The target is the bacterial DNA-binding protein HU-beta.

Target sequence: MNKSELITAIAERSELTKADAGRALDALMEIVKDRLKHNEDVALVGFGTFTARKRAARTGRNPRTNEEIKINASNVPAFKAGKALKDHLN

Starting binder sequence: MSERQKAYRKLLKGYAGIFSIIYEDSGVTLKELDAVAERVLKRVDEDTTSKDVVMDMIAEVNKKVEEKEAELAANQ

The two are predicted to dock like this:
């Protein structure tokens, strides 16, 4: 399912136009991005949590050359699935 | 209803639709999500932002899901 197909499903469920459904989806996505940028999770109980984690700068090795490389610190987006969602898949 | 409230109603209906898809198997119904949306809409005032509306809807939906999960566990 791509974004366009998701918007169509939302519009049907909510009895909105695709344009209005698209605006709602975009606003939700923007809120999640903003919260994660400020290290604030967005939790959907029973489904999962959108989160971001800092990875410290570190060194690694190129396994082919055995050369040391520097890996910069970064903020890594993640999704932590809830138990109910994991159980639903099985 | 003001034009501002009309705009927020459309957004909240959209969120009810989104969360009905996300929680399809949890026992939370679209009717319940529409009721949550109306409750959020009633709290909108002139100082309320769109970010506030979204976060309030998420919080109220989480509360409804927790209630439904507790009901299902109690029926085990």
């Amino acid at each position: 399912m791509n974004k366009s197909e998701l918007i169509t499903a939302i519009a049907e469920r909510s009895e909105l136009t695709k344009a209005d459904a698209g605006r709602a989806l975009d606003a939700l996505m923007e809120i999640v991005k903003d919260r994660l940028k400020h290290n604030e999770d967005v939790a959907l109980v029973g489904f999962g949590t959108f989160t971001a984690r800092k990875r410290a700068a570190r060194t690694g090795r190129n396994p082919r050359t055995n050369e040391e490389i520097k890996i910069n610190a970064s903020n890594v987006p993640a999704f932590k699935a809830g138990k109910a969602l994991k159980d639903h898949l099985n | 209803m003001s034009e501002r409230q009309k705009a927020y109603r459309k957004l909240l209906k959209g969120y009810a639709g989104i969360f009905s898809i996300i929680y399809e198997d949890s026992g939370v119904t679209l009717k319940e999500l529409d009721a949550v949306a109306e409750r959020v809409l009633k709290r909108v005032d002139e100082d309320t932002t769109s970010k506030d509306v979204v976060m309030d809807m998420i919080a109220e939906v989480n509360k409804k899901v927790e209630e439904k999960e507790a009901e299902l566990a109690a029926n085990q």

All structures and outcomes here are computed rather than measured, so real binding may differ.

## Trial 1: K51L and E69N

In binder helix 3, K51 rests on target I31 and forms a salt bridge with target D34, while E69 grazes target V45 and G46. Is the K51L/E69N variant predicted to bind worse than the parent (the best design so far, here the starting one)?

No, it is about equivalent, and the parent stays. L51 keeps the I31 contact without the salt bridge, which suggests that the charge pair is dispensable. N69 makes no lasting contact.

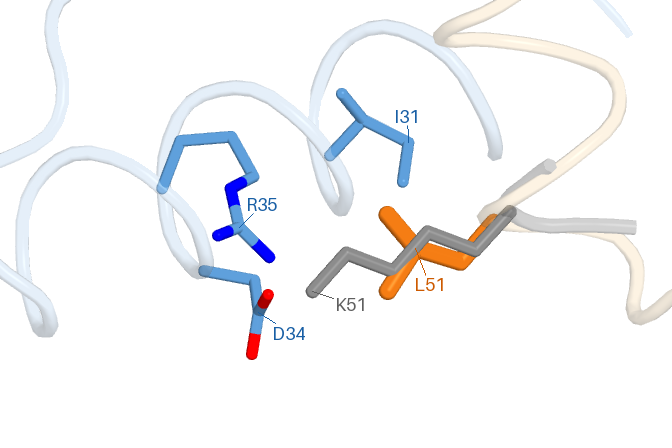
K51L beside target I31, D34 and R35, with the old side chain gray, the new one orange and target residues blue. Throughout, dashed lines are the polar contacts of just the one model drawn; the description keeps to bonds found in a majority of the models.

## Trial 2: G17L

G17, in binder helix 1, lightly touches target R13 and S14. Suppose G17L is introduced: what happens to binding?

It probably weakens sharply. No reliable bound arrangement emerges, but a branched, nonpolar side chain may fit poorly beside these polar residues.

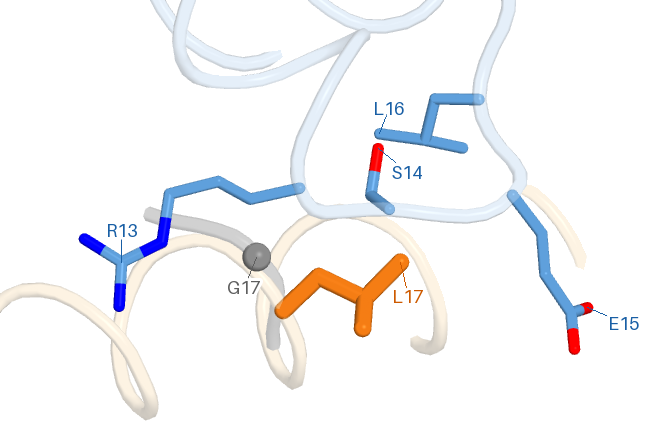
G17L beside target R13, S14, E15 and L16.

## Trial 3: S20Y

Binder S20, in helix 1, hydrogen-bonds to target R13 through both backbone and side chain. Would S20Y be a gain or a loss for binding?

A predicted loss. The binder's placement becomes uncertain, perhaps because the bulky ring cannot reproduce serine's close polar contact with the arginine.

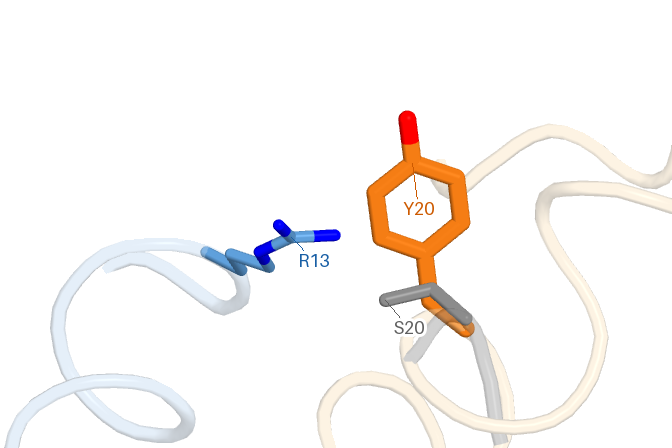
S20Y beside target R13.

## Trial 4: N62V

Binder N62, in helix 3, hydrogen-bonds to the backbone of target A43 and V45 and lies against V45. What outcome is expected for N62V?

Binding is likely to be severely impaired relative to the parent, and no convincing complex forms. Valine's side chain cannot hydrogen-bond, so it presumably leaves this stretch of target backbone without a partner.

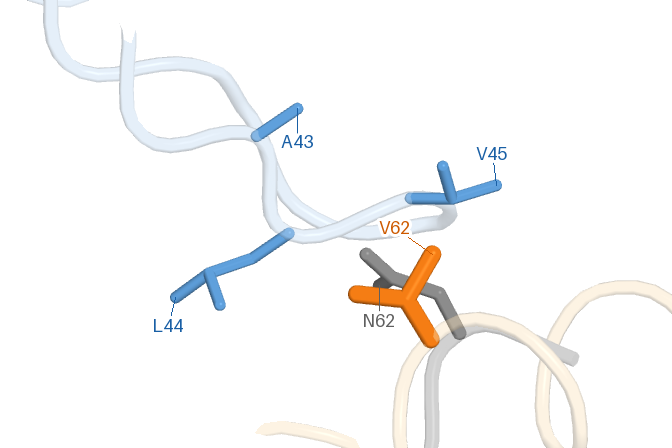
N62V beside target A43, L44 and V45.

## Trial 5: G17E

Binder G17 has no side chain and only brushes target R13 and S14. Does G17E raise binding?

It doesn't; predicted binding is flat, and the parent stays. E17 lies against target S14 and L16, while nearby packing shifts with both gains and losses. Since glutamate is tolerated, leucine's problem here seems to be shape or polarity more than size.

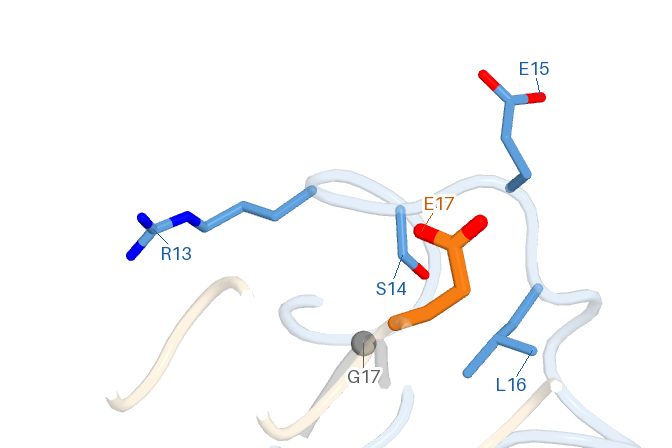
G17E beside target R13, S14, E15 and L16.

## Trial 6: Y23F and N62V

Y23, in binder helix 1, nestles against target L44, V45 and F47 and hydrogen-bonds to the V45 backbone. Binder N62 bonds to the same stretch. What is the predicted effect of Y23F with N62V?

Strongly negative, with no dependable complex. N62V is very damaging alone, so the cost of removing the tyrosine hydroxyl remains unknown.

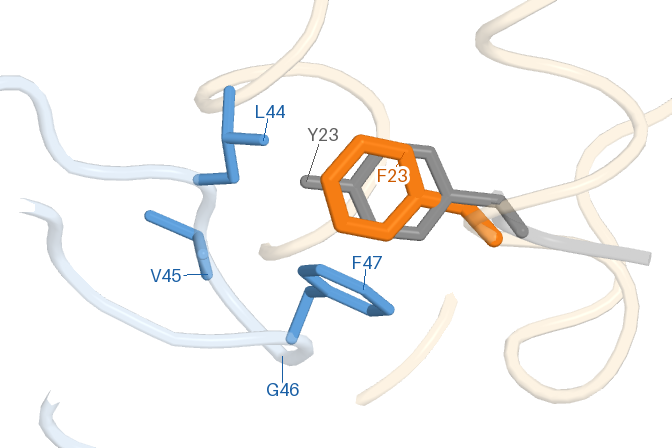
Y23F overlaid on the parent's pose, with target L44, V45, G46 and F47.

## Trial 7: I22Y

Binder I22, in helix 1, presses against target F47. Is the I22Y variant predicted to bind worse than the parent?

Yes, far worse, and its position on the target is unresolved. Tyrosine may be too large for this spot, or may bury its hydroxyl among nonpolar groups.

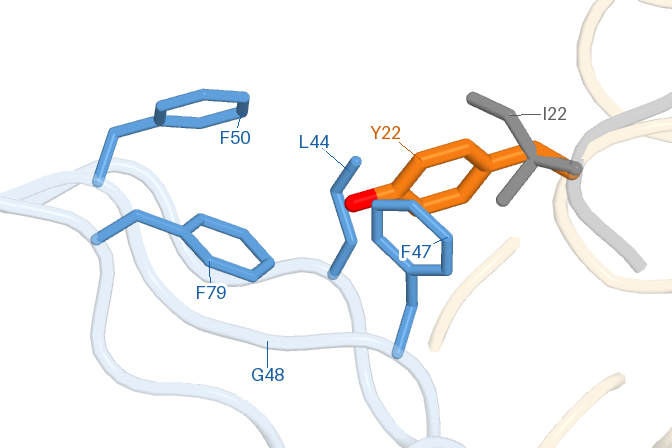
I22Y overlaid on the parent's pose, near target L44, F47, F50 and F79.

## Trial 8: N62D

The amide of binder N62 meets the target backbone at A43 and V45. Suppose N62D puts a similarly shaped acid there: what happens to binding?

It probably weakens greatly, and no clear binding mode remains. Asparagine both donates and accepts hydrogen bonds, whereas charged aspartate only accepts. A missing donor and a charge near backbone carbonyls could explain the loss.

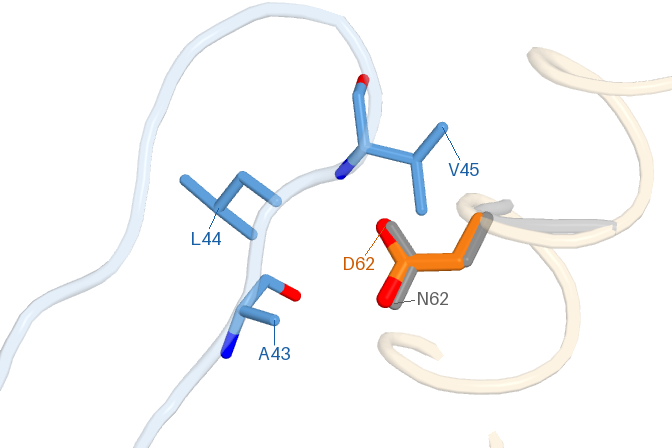
N62D overlaid on the parent's pose, with target A43, L44 and V45.

## Trial 9: G14V

G14, in binder helix 1, makes glancing contact with target I10, S14, L16 and A24. Would G14V be a gain or a loss?

A loss in predicted binding, with the docking left uncertain. Glycine probably lets the helix approach more closely than valine allows.

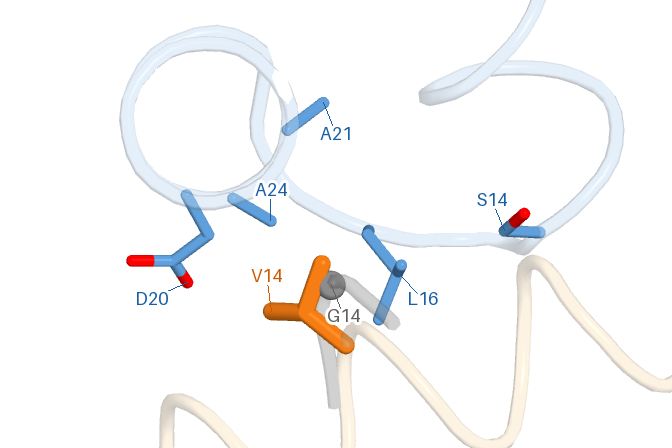
G14V among target S14, L16, D20, A21 and A24.

## Trial 10: S20D and I21W

Binder S20 hydrogen-bonds to target R13, and its neighbor I21 sits against target A9, I10 and R13. What outcome is expected for S20D with I21W?

Binding is likely impaired relative to the parent. Tryptophan may crowd the space that isoleucine fills, but there is no trustworthy structure, and this trial cannot separate the substitutions.

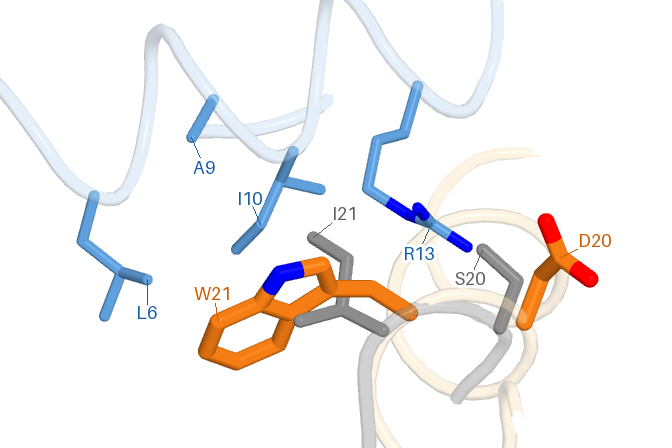
I21W and S20D beside target L6, A9, I10 and R13.

## Trial 11: Y15R and N62E

Binder Y15, in helix 1, touches target A24 and L28 and hydrogen-bonds to the A24 backbone. Binder N62 bonds to target A43 and V45. Does Y15R with N62E raise binding?

It doesn't; it lowers predicted binding steeply and leaves the complex undefined. Glutamate, like aspartate, lacks the amide's donor, which may be enough to explain this. The share due to Y15R is unknown.

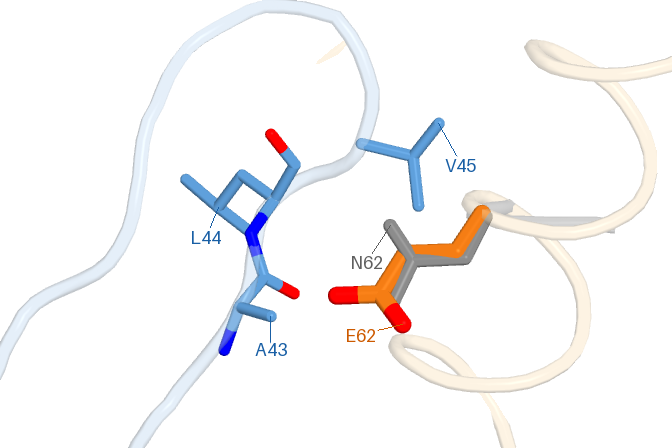
N62E overlaid on the parent's pose, with target A43, L44 and V45.

## Trial 12: D25Y and E69M

Binder D25, in helix 1, touches and hydrogen-bonds to target H88, while binder E69 skims target V45 and G46. What is the predicted effect of D25Y with E69M?

Positive. This variant becomes the parent. Y25 spreads over target A84, L85 and H88 and hydrogen-bonds to the G46 backbone, while M69 makes only faint contact. Elsewhere, binder Y23 gains a bond to the target L44 backbone, and binder L30 replaces I21 against target R13. The ring's broader packing is a plausible cause, though neither substitution is tested alone.

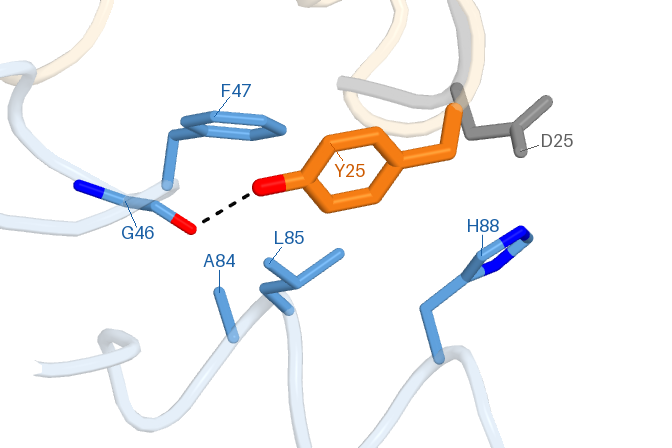
D25Y beside target G46, F47, A84, L85 and H88.

## Trial 13: Y15L

In the new parent, binder Y15 leans on target A24 without its earlier hydrogen bond. Is the Y15L variant predicted to bind worse?

No, it is better, and Y15L is carried forward. L15 only grazes target A24 and L28, but binder I18 now reaches target L25, and binder V54 and I58 reach target L28. The smaller side chain may let both helices settle closer.

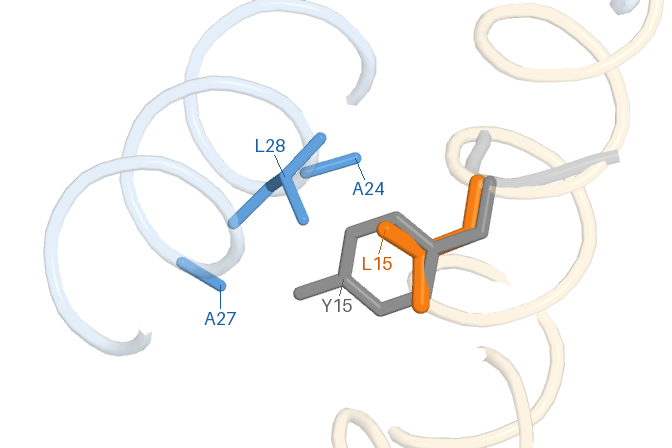
Y15L beside target A24, A27 and L28.

## Trial 14: S20D and S26L

In binder helix 1, S20 hydrogen-bonds to target R13, and S26 has no consistent target contact. Suppose S20D and S26L are introduced: what happens to binding?

It likely improves, and both join the parent. Binder D20 forms a salt bridge with target R13, binder I21 regains that arginine from L30, and L26 brushes target G46 and A84. Either charge pairing or added nonpolar surface could help. The result also points to I21W as the likelier problem in trial 10.

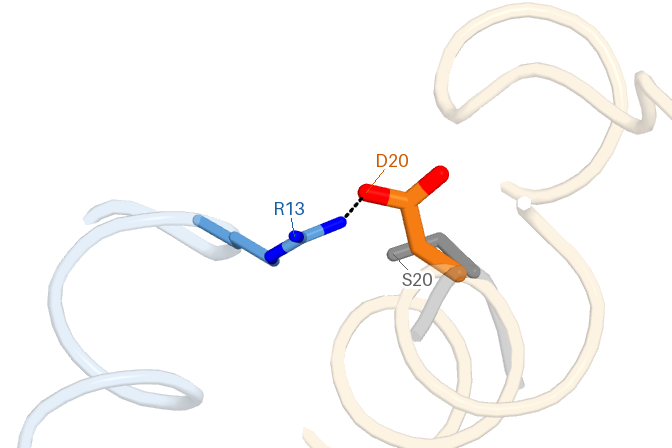
S20D beside target R13.

## Trial 15: K51D and I58K

In binder helix 3, K51 contacts target I31 and I58 contacts target L28. Would K51D with I58K be a gain or a loss?

A large predicted loss, with no settled placement. Lysine at 58 may bury a charge against nonpolar residues, and aspartate at 51 may repel target D34. Either or both could be responsible.

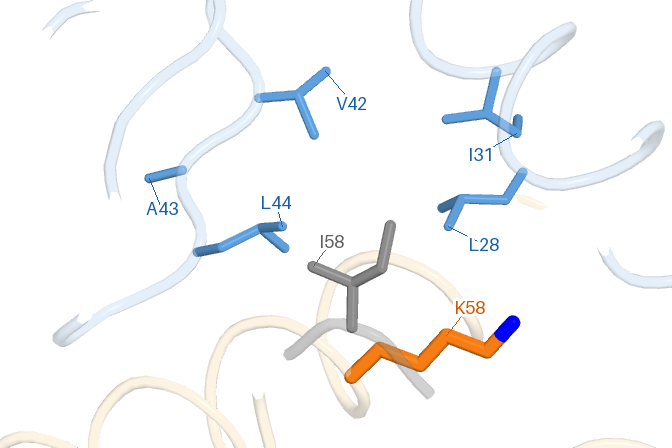
I58K overlaid on the parent's pose, near target L28, I31, V42 and L44.

## Trial 16: I18V and N62M

Binder I18, in helix 1, fits among target I10, A24, L25 and L28, while binder N62 bonds to the backbone of target A43 and V45. What outcome is expected for I18V with N62M?

Binding is likely much weaker than the parent's, and the complex is uncertain. Methionine cannot replace the amide's hydrogen bonds, in keeping with the other variants at 62. Valine may also leave a cavity, but its effect is not isolated.

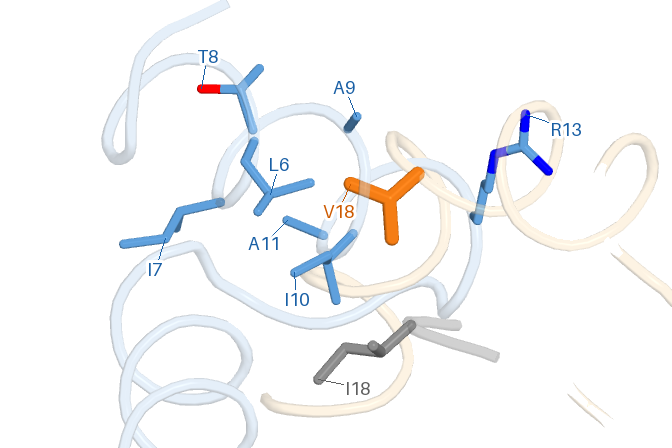
I18V overlaid on the parent's pose, near target L6, A9, I10 and R13.

## Trial 17: A7R and D20S

In binder helix 1, A7 has no stable target contact, and D20 pairs with target R13. Does A7R with D20S raise binding?

It doesn't; predicted binding is about level, and the parent is kept. R7 finds no steady partner, while S20 replaces the salt bridge with a hydrogen bond. Either small polar residue seems to serve, hinting that S26L contributes to the gain in trial 14.

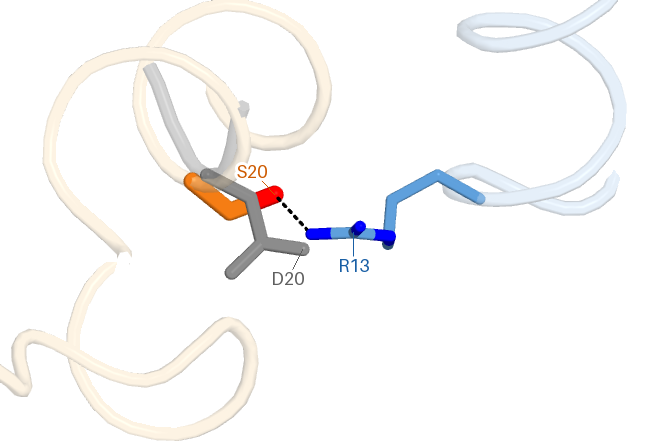
D20S beside target R13.

## Trial 18: Y25I and N62V

Binder Y25 covers target A84, L85 and H88 and hydrogen-bonds to the backbone of G46 and L85. Binder N62 bonds to target A43 and V45. What is the predicted effect of Y25I with N62V?

Strongly negative, with no credible bound structure. Isoleucine lacks tyrosine's reach and hydroxyl, but N62V alone could account for the drop.

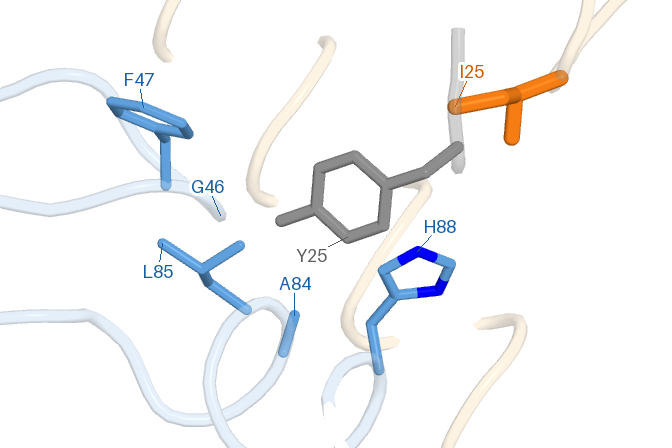
Y25I overlaid on the parent's pose, near target G46, A84, L85 and H88.

## What the predictions favor

The best design overall comes from trial 14. It carries Y15L, S20D, D25Y, S26L and E69M, and is predicted to bind far better than the starting design.

Final binder sequence: MSERQKAYRKLLKGLAGIFDIIYEYLGVTLKELDAVAERVLKRVDEDTTSKDVVMDMIAEVNKKVEEKMAELAANQ

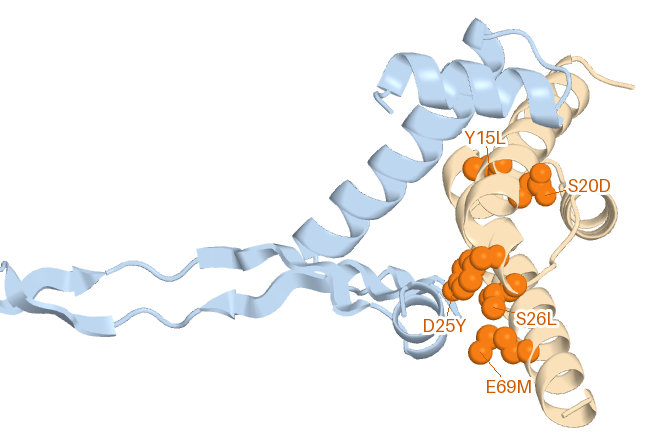
The final complex, with the target pale blue, the binder pale orange and side chains that differ from the start as orange spheres.

The predictions favor a nonpolar face built from binder helices 1 and 3. Binder I18 and I21 meet the target helices around I10, with I18 extending to A24, L25 and L28. Binder F19, I22 and Y23 cover target L44 and F47, and binder V54, M55 and I58 cover target L28 and I31. Leucine is preferred to tyrosine at binder position 15. Tyrosine at 25 appears to suit target A84, L85 and H88, although its benefit, like those of M69 and L26, is seen only in combination.

The clearest polar preference is for asparagine at binder position 62, which pairs with the backbone of target A43 and V45. Every variant that replaces it is predicted to bind far worse. Target R13 is well matched by aspartate or serine at binder position 20, alongside binder E24, whereas a salt bridge to target D34 seems optional.

In the binder, the predictions argue against valine at 14, leucine at 17 and tyrosine at 20 or 22. With less certainty, because these come in paired substitutions, they also disfavor tryptophan at 21, aspartate at 51 and lysine at 58.